A phenylalanine sits among the leucines and other hydrophobic residues of a helix in our target, an anti-sigma factor from Amycolatopsis. That helix, the target's first strand and the loop between them form the site for a 64-residue minibinder. All structures and outcomes described here are computed, and none has been measured.

Target sequence: MVELRLPADRDLLFLARMVAEGLAGTGGFSLDELADLRLAVEEAVSVIALRADDGAEVECVFRRNSRITVTMATSSSAMLPPGPDEVGWHILRALTDSVATWTEPGPDPHGWRLCLEFTKEPRTGGP

Starting binder: MTAEEVLQLVLDGLTDFKVVELNIYKDPDAPLPVTLEPSDSFITLKVENKDGNIDYIDITIKKN

Modelled complex:
Amino acid sequence: MVELRLPADRDLLFLARMVAEGLAGTGGFSLDELADLRLAVEEAVSVIALRADDGAEVECVFRRNSRITVTMATSSSAMLPPGPDEVGWHILRALTDSVATWTEPGPDPHGWRLCLEFTKEPRTGGP
Amino acid sequence: MTAEEVLQLVLDGLTDFKVVELNIYKDPDAPLPVTLEPSDSFITLKVENKDGNIDYIDITIKKN
Repeated sequence: MVELRLPADRDLLFLARMVAEGLAGTGGFSLDELADLRLAVEEAVSVIALRADDGAEVECVFRRNSRITVTMATSSSAMLPPGPDEVGWHILRALTDSVATWTEPGPDPHGWRLCLEFTKEPRTGGP
Repeated sequence: MTAEEVLQLVLDGLTDFKVVELNIYKDPDAPLPVTLEPSDSFITLKVENKDGNIDYIDITIKKN
């Protein structure tokens, strides 16, 4: 498991792509799957950054076994997560094997924790 | 991936940032510096962009 905590700044959120690609590059993914993973992380970053509160941090959690799971969370004033009718969701569904968004109560009584998670499984399947 | 490999990936991605401070810990609640290992690590980075703004990046690596 790898966890990044960094500002909700597009110039730094690029690092999430670097980590995801590095983790996937340990094997099992085709070049096309790696390209889709990169685009999925970029789209997830865009969704999160658009909704993050000013000065918020983003927590990115990367897990690899046979598949890669990427989870992103940030502080947001929006109570409702992005839904299946939004372009960002549709793009993520096309590039990944699963995607979910949800909100949780934040540490601030008036704030929310916006969460996004996707999974990508290599076509070789691994053991 | 090892902690060293993850740190190197992050450093490689920070081309437009200056790393001002780097610390490595075994326990984030009792932060005593340790050397990088392939085991669990907690890494903090203080970085400066070209505009002089300071940002903090935290990296946690756990095997399980």

Each mutant is compared with its parent, the best design so far, and all substitutions are in the binder.

## Mutant 1

Q: Lys62, on the binder's third strand, lies against target Met1 and shares a backbone hydrogen bond with it. What does K62D do?

A: Predicted binding is about the same, so the parent stays. Aspartate loses the packing but keeps the hydrogen bond, which needs no particular side chain.

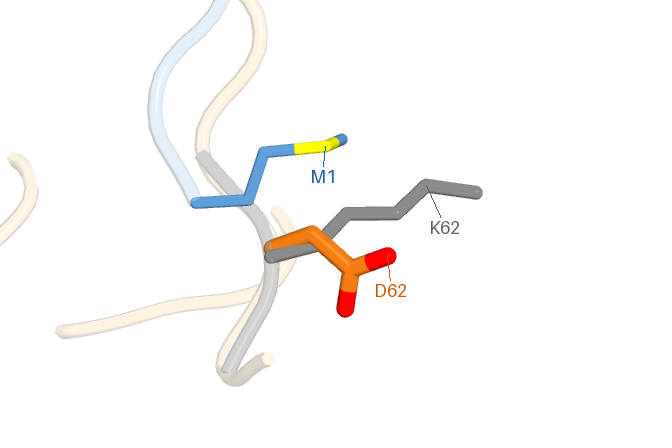
K62D beside target Met1, with the old side chain gray, the new one orange and the target blue. Dashes in these pictures mark polar contacts in a single prediction; some don't hold up in repeat predictions, and the text doesn't count them.

## Mutant 2

Q: On the same strand, Ile59 rests on target Leu4 and Ile61 grazes target Met1. What follows from I59V with I61T?

A: Modelled binding hardly changes, and neither is kept. Val59 still reaches target Leu4, which may explain the tolerance. Among the changes elsewhere, binder Asp55 gains a salt bridge to target Arg10.

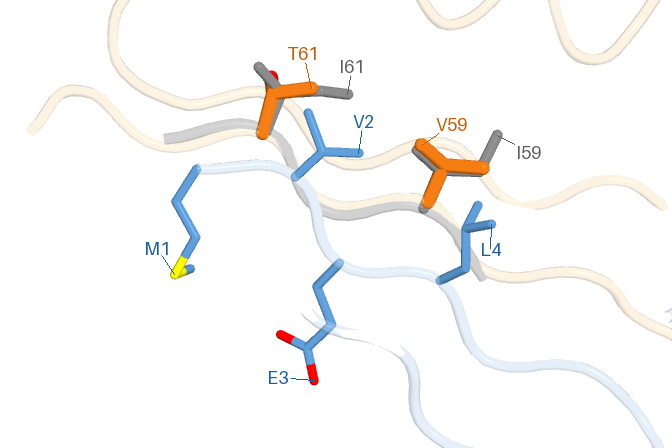
I59V and I61T with target Met1 through Leu4.

## Mutant 3

Q: Along the third strand, Asp55 contacts target Pro7 and Leu12, Ile57 meets target Leu6, and Ile59 meets target Leu4. How do D55I, I57M and I59G fare together?

A: The mutant is predicted to bind far more weakly and is dropped. It has no reliable placement on the target. Glycine may loosen the strand and methionine may fit poorly, but the three effects cannot be separated.

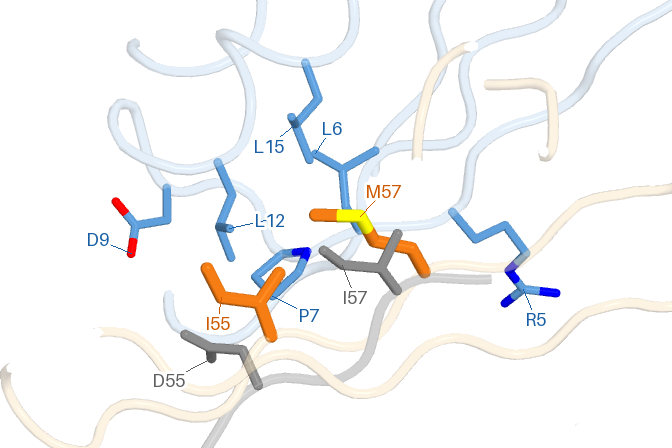
D55I and I57M laid onto the parent's pose, near target Leu6, Pro7 and Leu12.

## Mutant 4

Q: Leu14, in the binder's helix, touches target Leu15. Binder Asp55 lies against target Pro7 and Leu12, near the like-charged Asp9, while binder Ile61 skims target Met1. What about L14Q, D55N and I61E?

A: This combination is predicted to bind more weakly, so the parent stands. Gln14 finds no steady partner, Asn55 retains only target Pro7, and binder Ile59 leaves target Leu4. Lost hydrophobic packing probably outweighs any relief from charge repulsion.

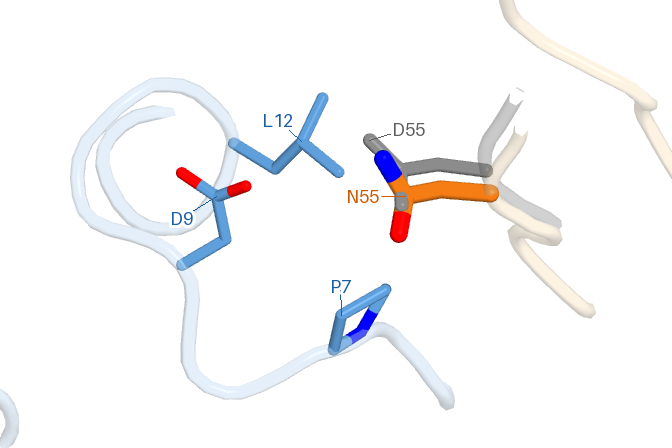
D55N with target Pro7, Asp9 and Leu12.

## Mutant 5

Q: The binder's helical Val10 brushes target Leu4, Leu15 and Val19, and its loop residue Phe17 sits against target Asp11 and Leu12. Do V10I and F17Y make a difference?

A: Predicted binding stays level, and both are set aside. Ile10 settles against target Leu4 and Leu15, while Tyr17 keeps only target Leu12, so a gain and a loss may cancel.

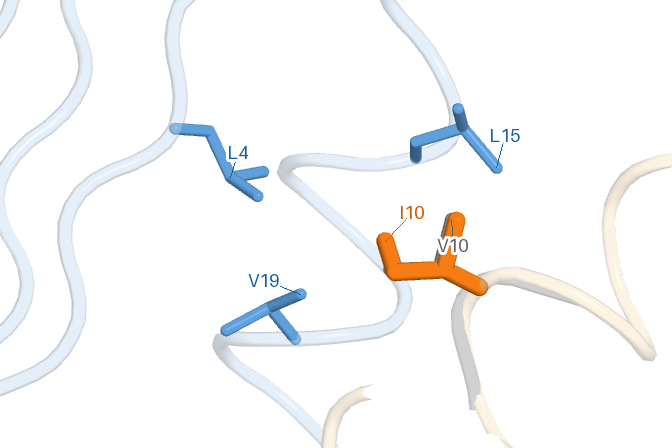
V10I with target Leu4, Leu15 and Val19.

## Mutant 6

Q: Ile57 extends from the third strand to target Leu6. What happens with I57F alone?

A: The design is predicted to bind far more weakly, and isoleucine stays. No dependable bound arrangement emerges. Both residues are hydrophobic, so shape is the likely cause: a broad, rigid ring may not fit here.

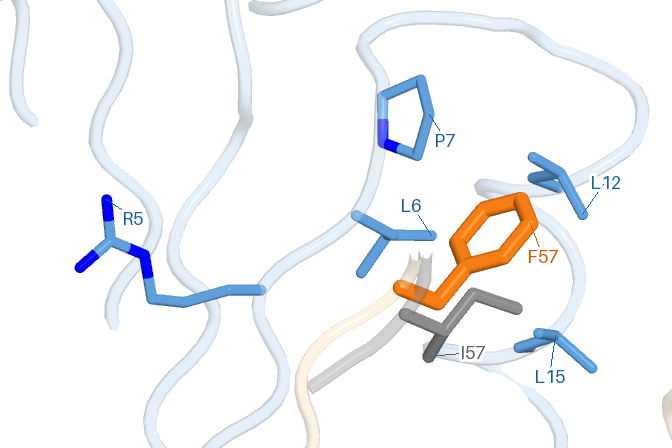
I57F laid onto the parent's pose, near target Leu6, Leu12 and Leu15.

## Mutant 7

Q: The binder's helical Leu9 only grazes target Met18, Val19 and Gly22. Binder Asp55 contacts target Pro7 and Leu12 near Asp9, and binder Ile61 brushes target Met1. What comes of L9I, D55S and I61V?

A: The mutant is predicted to bind more tightly and becomes the parent. Ile9 nestles against target Met18 and Val19, while Ser55 and Val61 make only light contact. Closer helix packing and removal of a repelling charge may both contribute.

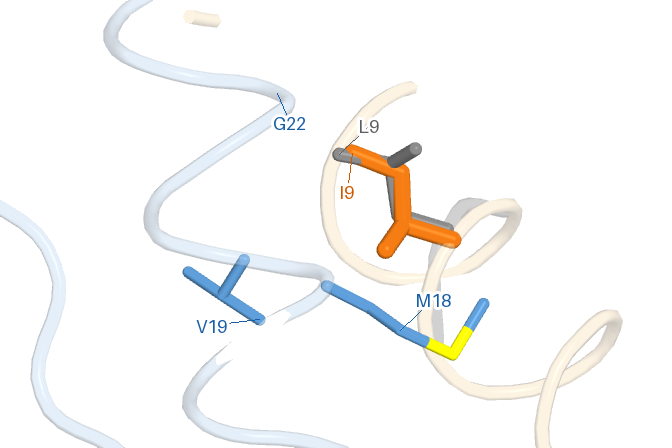
L9I with target Met18, Val19 and Gly22.

## Mutant 8

Q: Val20, on the binder's first strand, has no lasting target contact, while Lys62 lies against target Met1. How do V20L and K62R compare?

A: Expected binding is essentially unchanged, and the parent remains. Leu20 also lacks a target partner, and Arg62 simply repeats lysine's contacts.

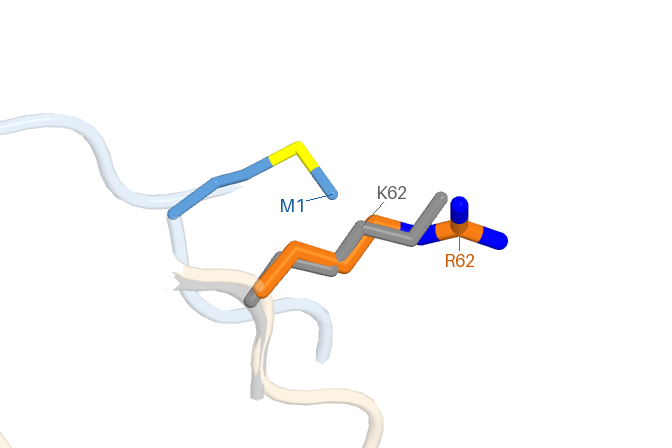
K62R beside target Met1.

## Mutant 9

Q: Ser39 occupies a binder loop with no steady target contact. What does S39G do?

A: It yields a design predicted to bind far more tightly, which is carried forward. Gly39 does not engage the target either, so contacts do not explain the result. Glycine might allow a loop conformation that is strained with serine.

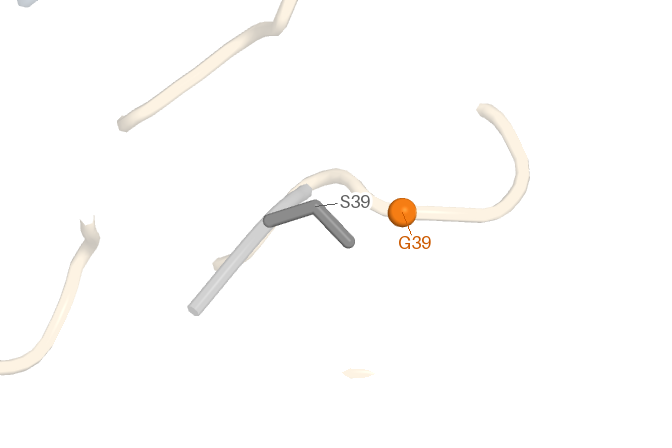
S39G with the old binder laid onto the new pose and no target residue close enough to draw.

## Mutant 10

Q: In a binder loop, Phe17 touches target Asp11 and Leu12, while its neighbour Lys18 has no target partner. Thr60, on the third strand, bonds to the backbone of target Glu3. What about F17W, K18E and T60V?

A: Predicted affinity is similar, so none is retained. Val60 adds packing against target Glu3, but Trp17 keeps only target Leu12 and binder Leu14 loses target Leu15, suggesting an even trade.

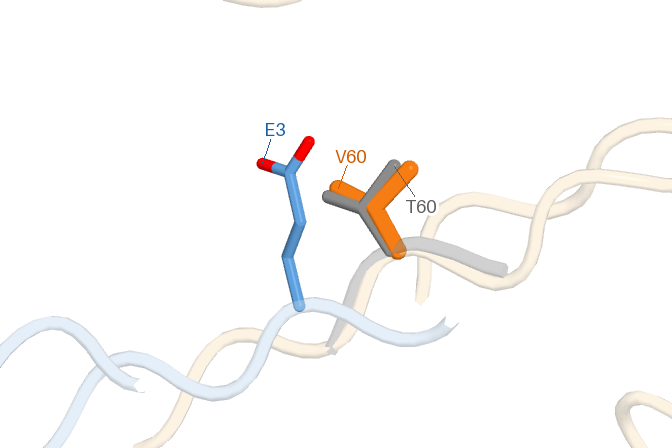
T60V beside target Glu3.

## Mutant 11

Q: The binder's helical Ile9 rests on target Met18 and Val19, and its strand residue Asp58 pairs with the backbone of target Arg5. What is the effect of I9F with D58Y?

A: This mutant is predicted to bind far more weakly and is discarded. Phe9 trades target Val19 for Gly22, while Tyr58 keeps the backbone bond and leans on target Arg5. The ring at position 9 may fit poorly, or losing a negative charge beside arginine may be costly.

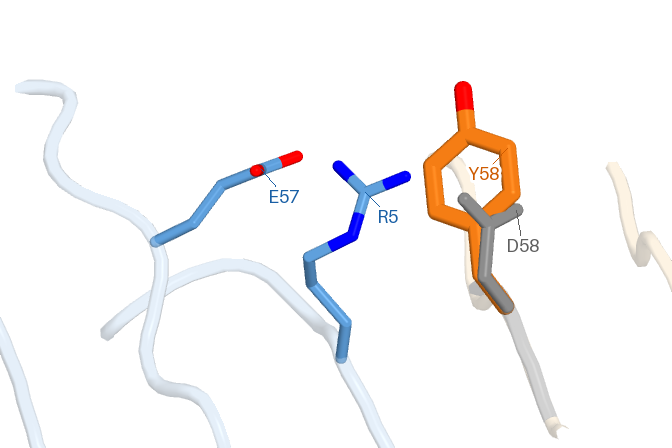
D58Y with target Arg5 and Glu57.

## Mutant 12

Q: Lys63, in the binder's tail, has no stable contact with the target. Does K63Y matter?

A: With tyrosine, the design is predicted to bind more weakly, so lysine stays. Tyr63 gains no steady contact, leaving the cause unclear.

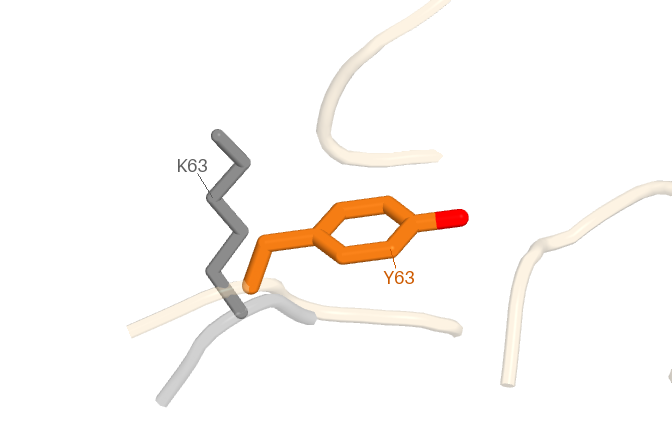
K63Y, with no target residue close enough to draw.

## Mutant 13

Q: On the third strand, Ser55 skims target Pro7 and Leu12, and Lys62 contacts target Met1. How does S55V with K62R fare?

A: The result is predicted to bind more tightly and takes over as parent. Val55 packs against target Pro7, Arg62 adds a salt bridge to target Glu3, and binder Val10 reaches target Leu15. K62R brought no gain in mutant 8, which hints at a role for the strand-friendly valine, but the salt bridge was absent there, so either substitution may help.

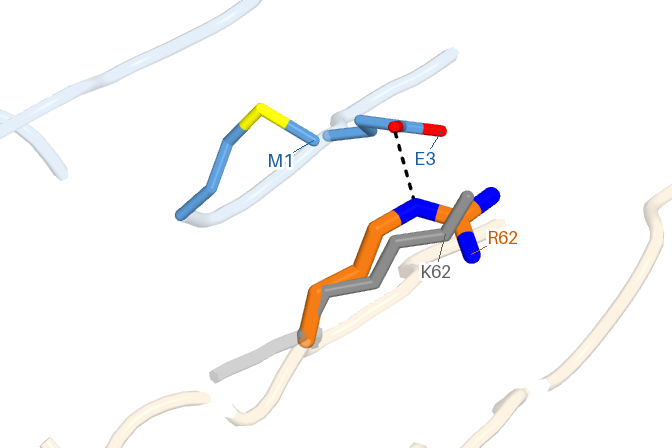
K62R with target Met1 and Glu3.

## Mutant 14

Q: Lys50, in a binder loop, lies against target Asp11. What follows from K50W?

A: The mutant is predicted to bind more weakly and is not kept. Trp50 still touches target Asp11, but binder Val10 loses target Leu15. A positive side chain probably suits the acidic neighbour better.

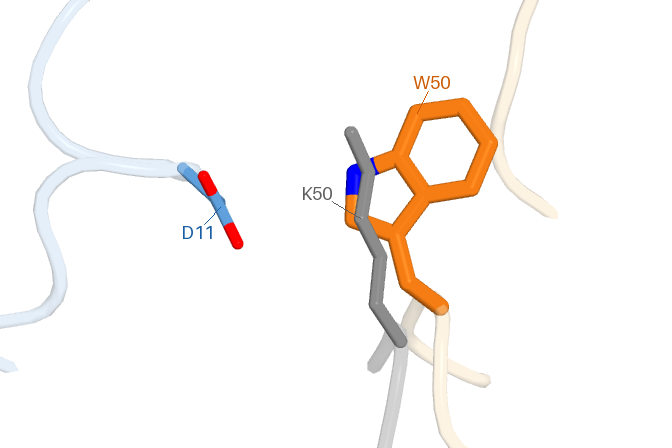
K50W beside target Asp11.

## Mutant 15

Q: Binder Met1 contacts target Gly22 and Leu23, binder loop residue Pro33 grazes target Arg5, and binder Ile57 meets target Leu6. What do M1F, P33D and I57N do?

A: Together they give a design predicted to bind far more weakly, so the parent holds. The binder shifts, losing its backbone bonds to target Glu3 and Arg5. Phe1 touches target Val2 and Leu23, while Asp33 and Asn57 have no steady partners. Given mutant 6, replacing Ile57 is a plausible cause, though it is not isolated here.

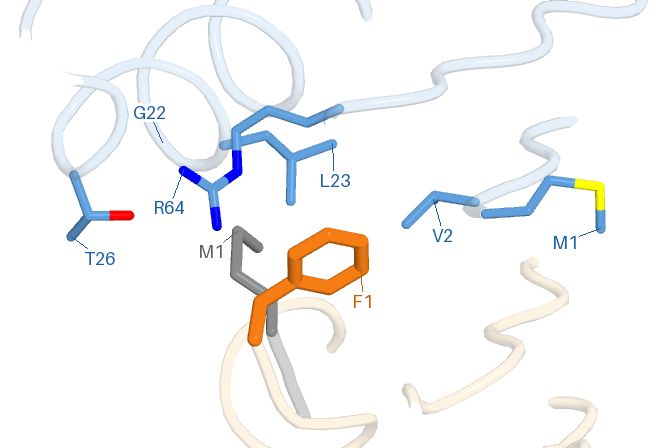
M1F with target Val2, Gly22, Leu23 and Thr26.

## Mutant 16

Q: Gly13, in the binder's helix, lightly touches target Phe14, Leu15 and Met18. Tyr56, on the third strand, brushes target Arg5, Leu6, Pro7 and Glu57. What about G13F with Y56Q?

A: This mutant is predicted to bind more weakly and is set aside. Phe13 presses against target Leu12, Phe14, Leu15 and Met18, but binder Leu14 and Phe17 lose target Leu15 and Asp11, respectively. The ring may displace its neighbours, although Gln56, which no longer reaches target Glu57, could also contribute.

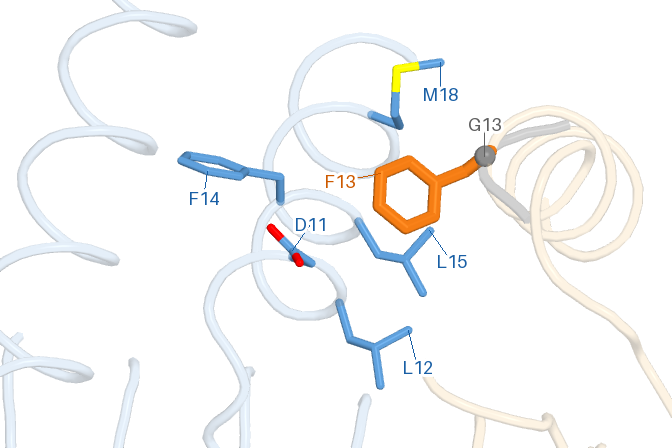
G13F with target Leu12, Phe14, Leu15 and Met18.

## What the target asks of a binder

The best design is mutant 13, predicted to bind far more tightly than the start. It carries L9I, S39G, D55V, I61V and K62R.

Final binder: MTAEEVLQIVLDGLTDFKVVELNIYKDPDAPLPVTLEPGDSFITLKVENKDGNIVYIDITVRKN

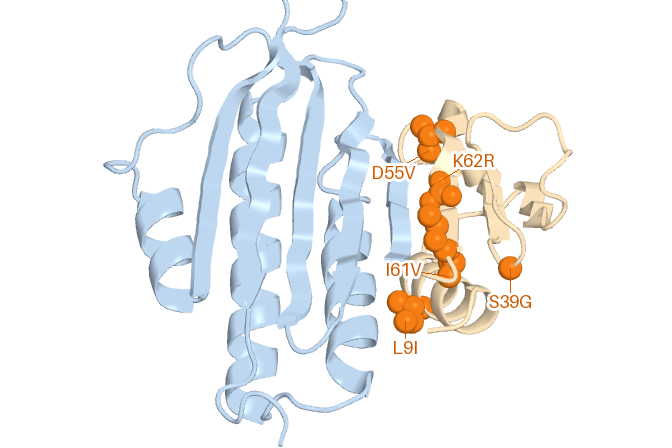
The final complex, with the target pale blue, the binder pale orange and side chains that differ from the start as orange spheres.

The predictions favor a binder strand whose positions 58, 60 and 62 pair with the backbone of target Arg5, Glu3 and Met1. Isoleucine at 57, against target Leu6, is the clearest side-chain preference on that strand, and a compact valine at 55 appears to suit target Pro7. On the binder's helix, aliphatic residues at 6, 9, 10 and 14 cover target Val2, Leu15, Met18 and Val19, flanked by binder Met1 and Phe17.

Around this hydrophobic centre, the favored design matches charges: binder Lys50 with target Asp11, binder Asp58 with target Arg5, and binder Arg62 with target Glu3. Glycine at 39 and lysine at 63 are also preferred, for reasons the contacts do not reveal.

The predictions argue against the aromatic replacements tried at 50, 57 and 63. Less certainly, because these came in combinations, they disfavor rings at 9, 13 and 58, polar residues at 14 and 57, and glycine at 59.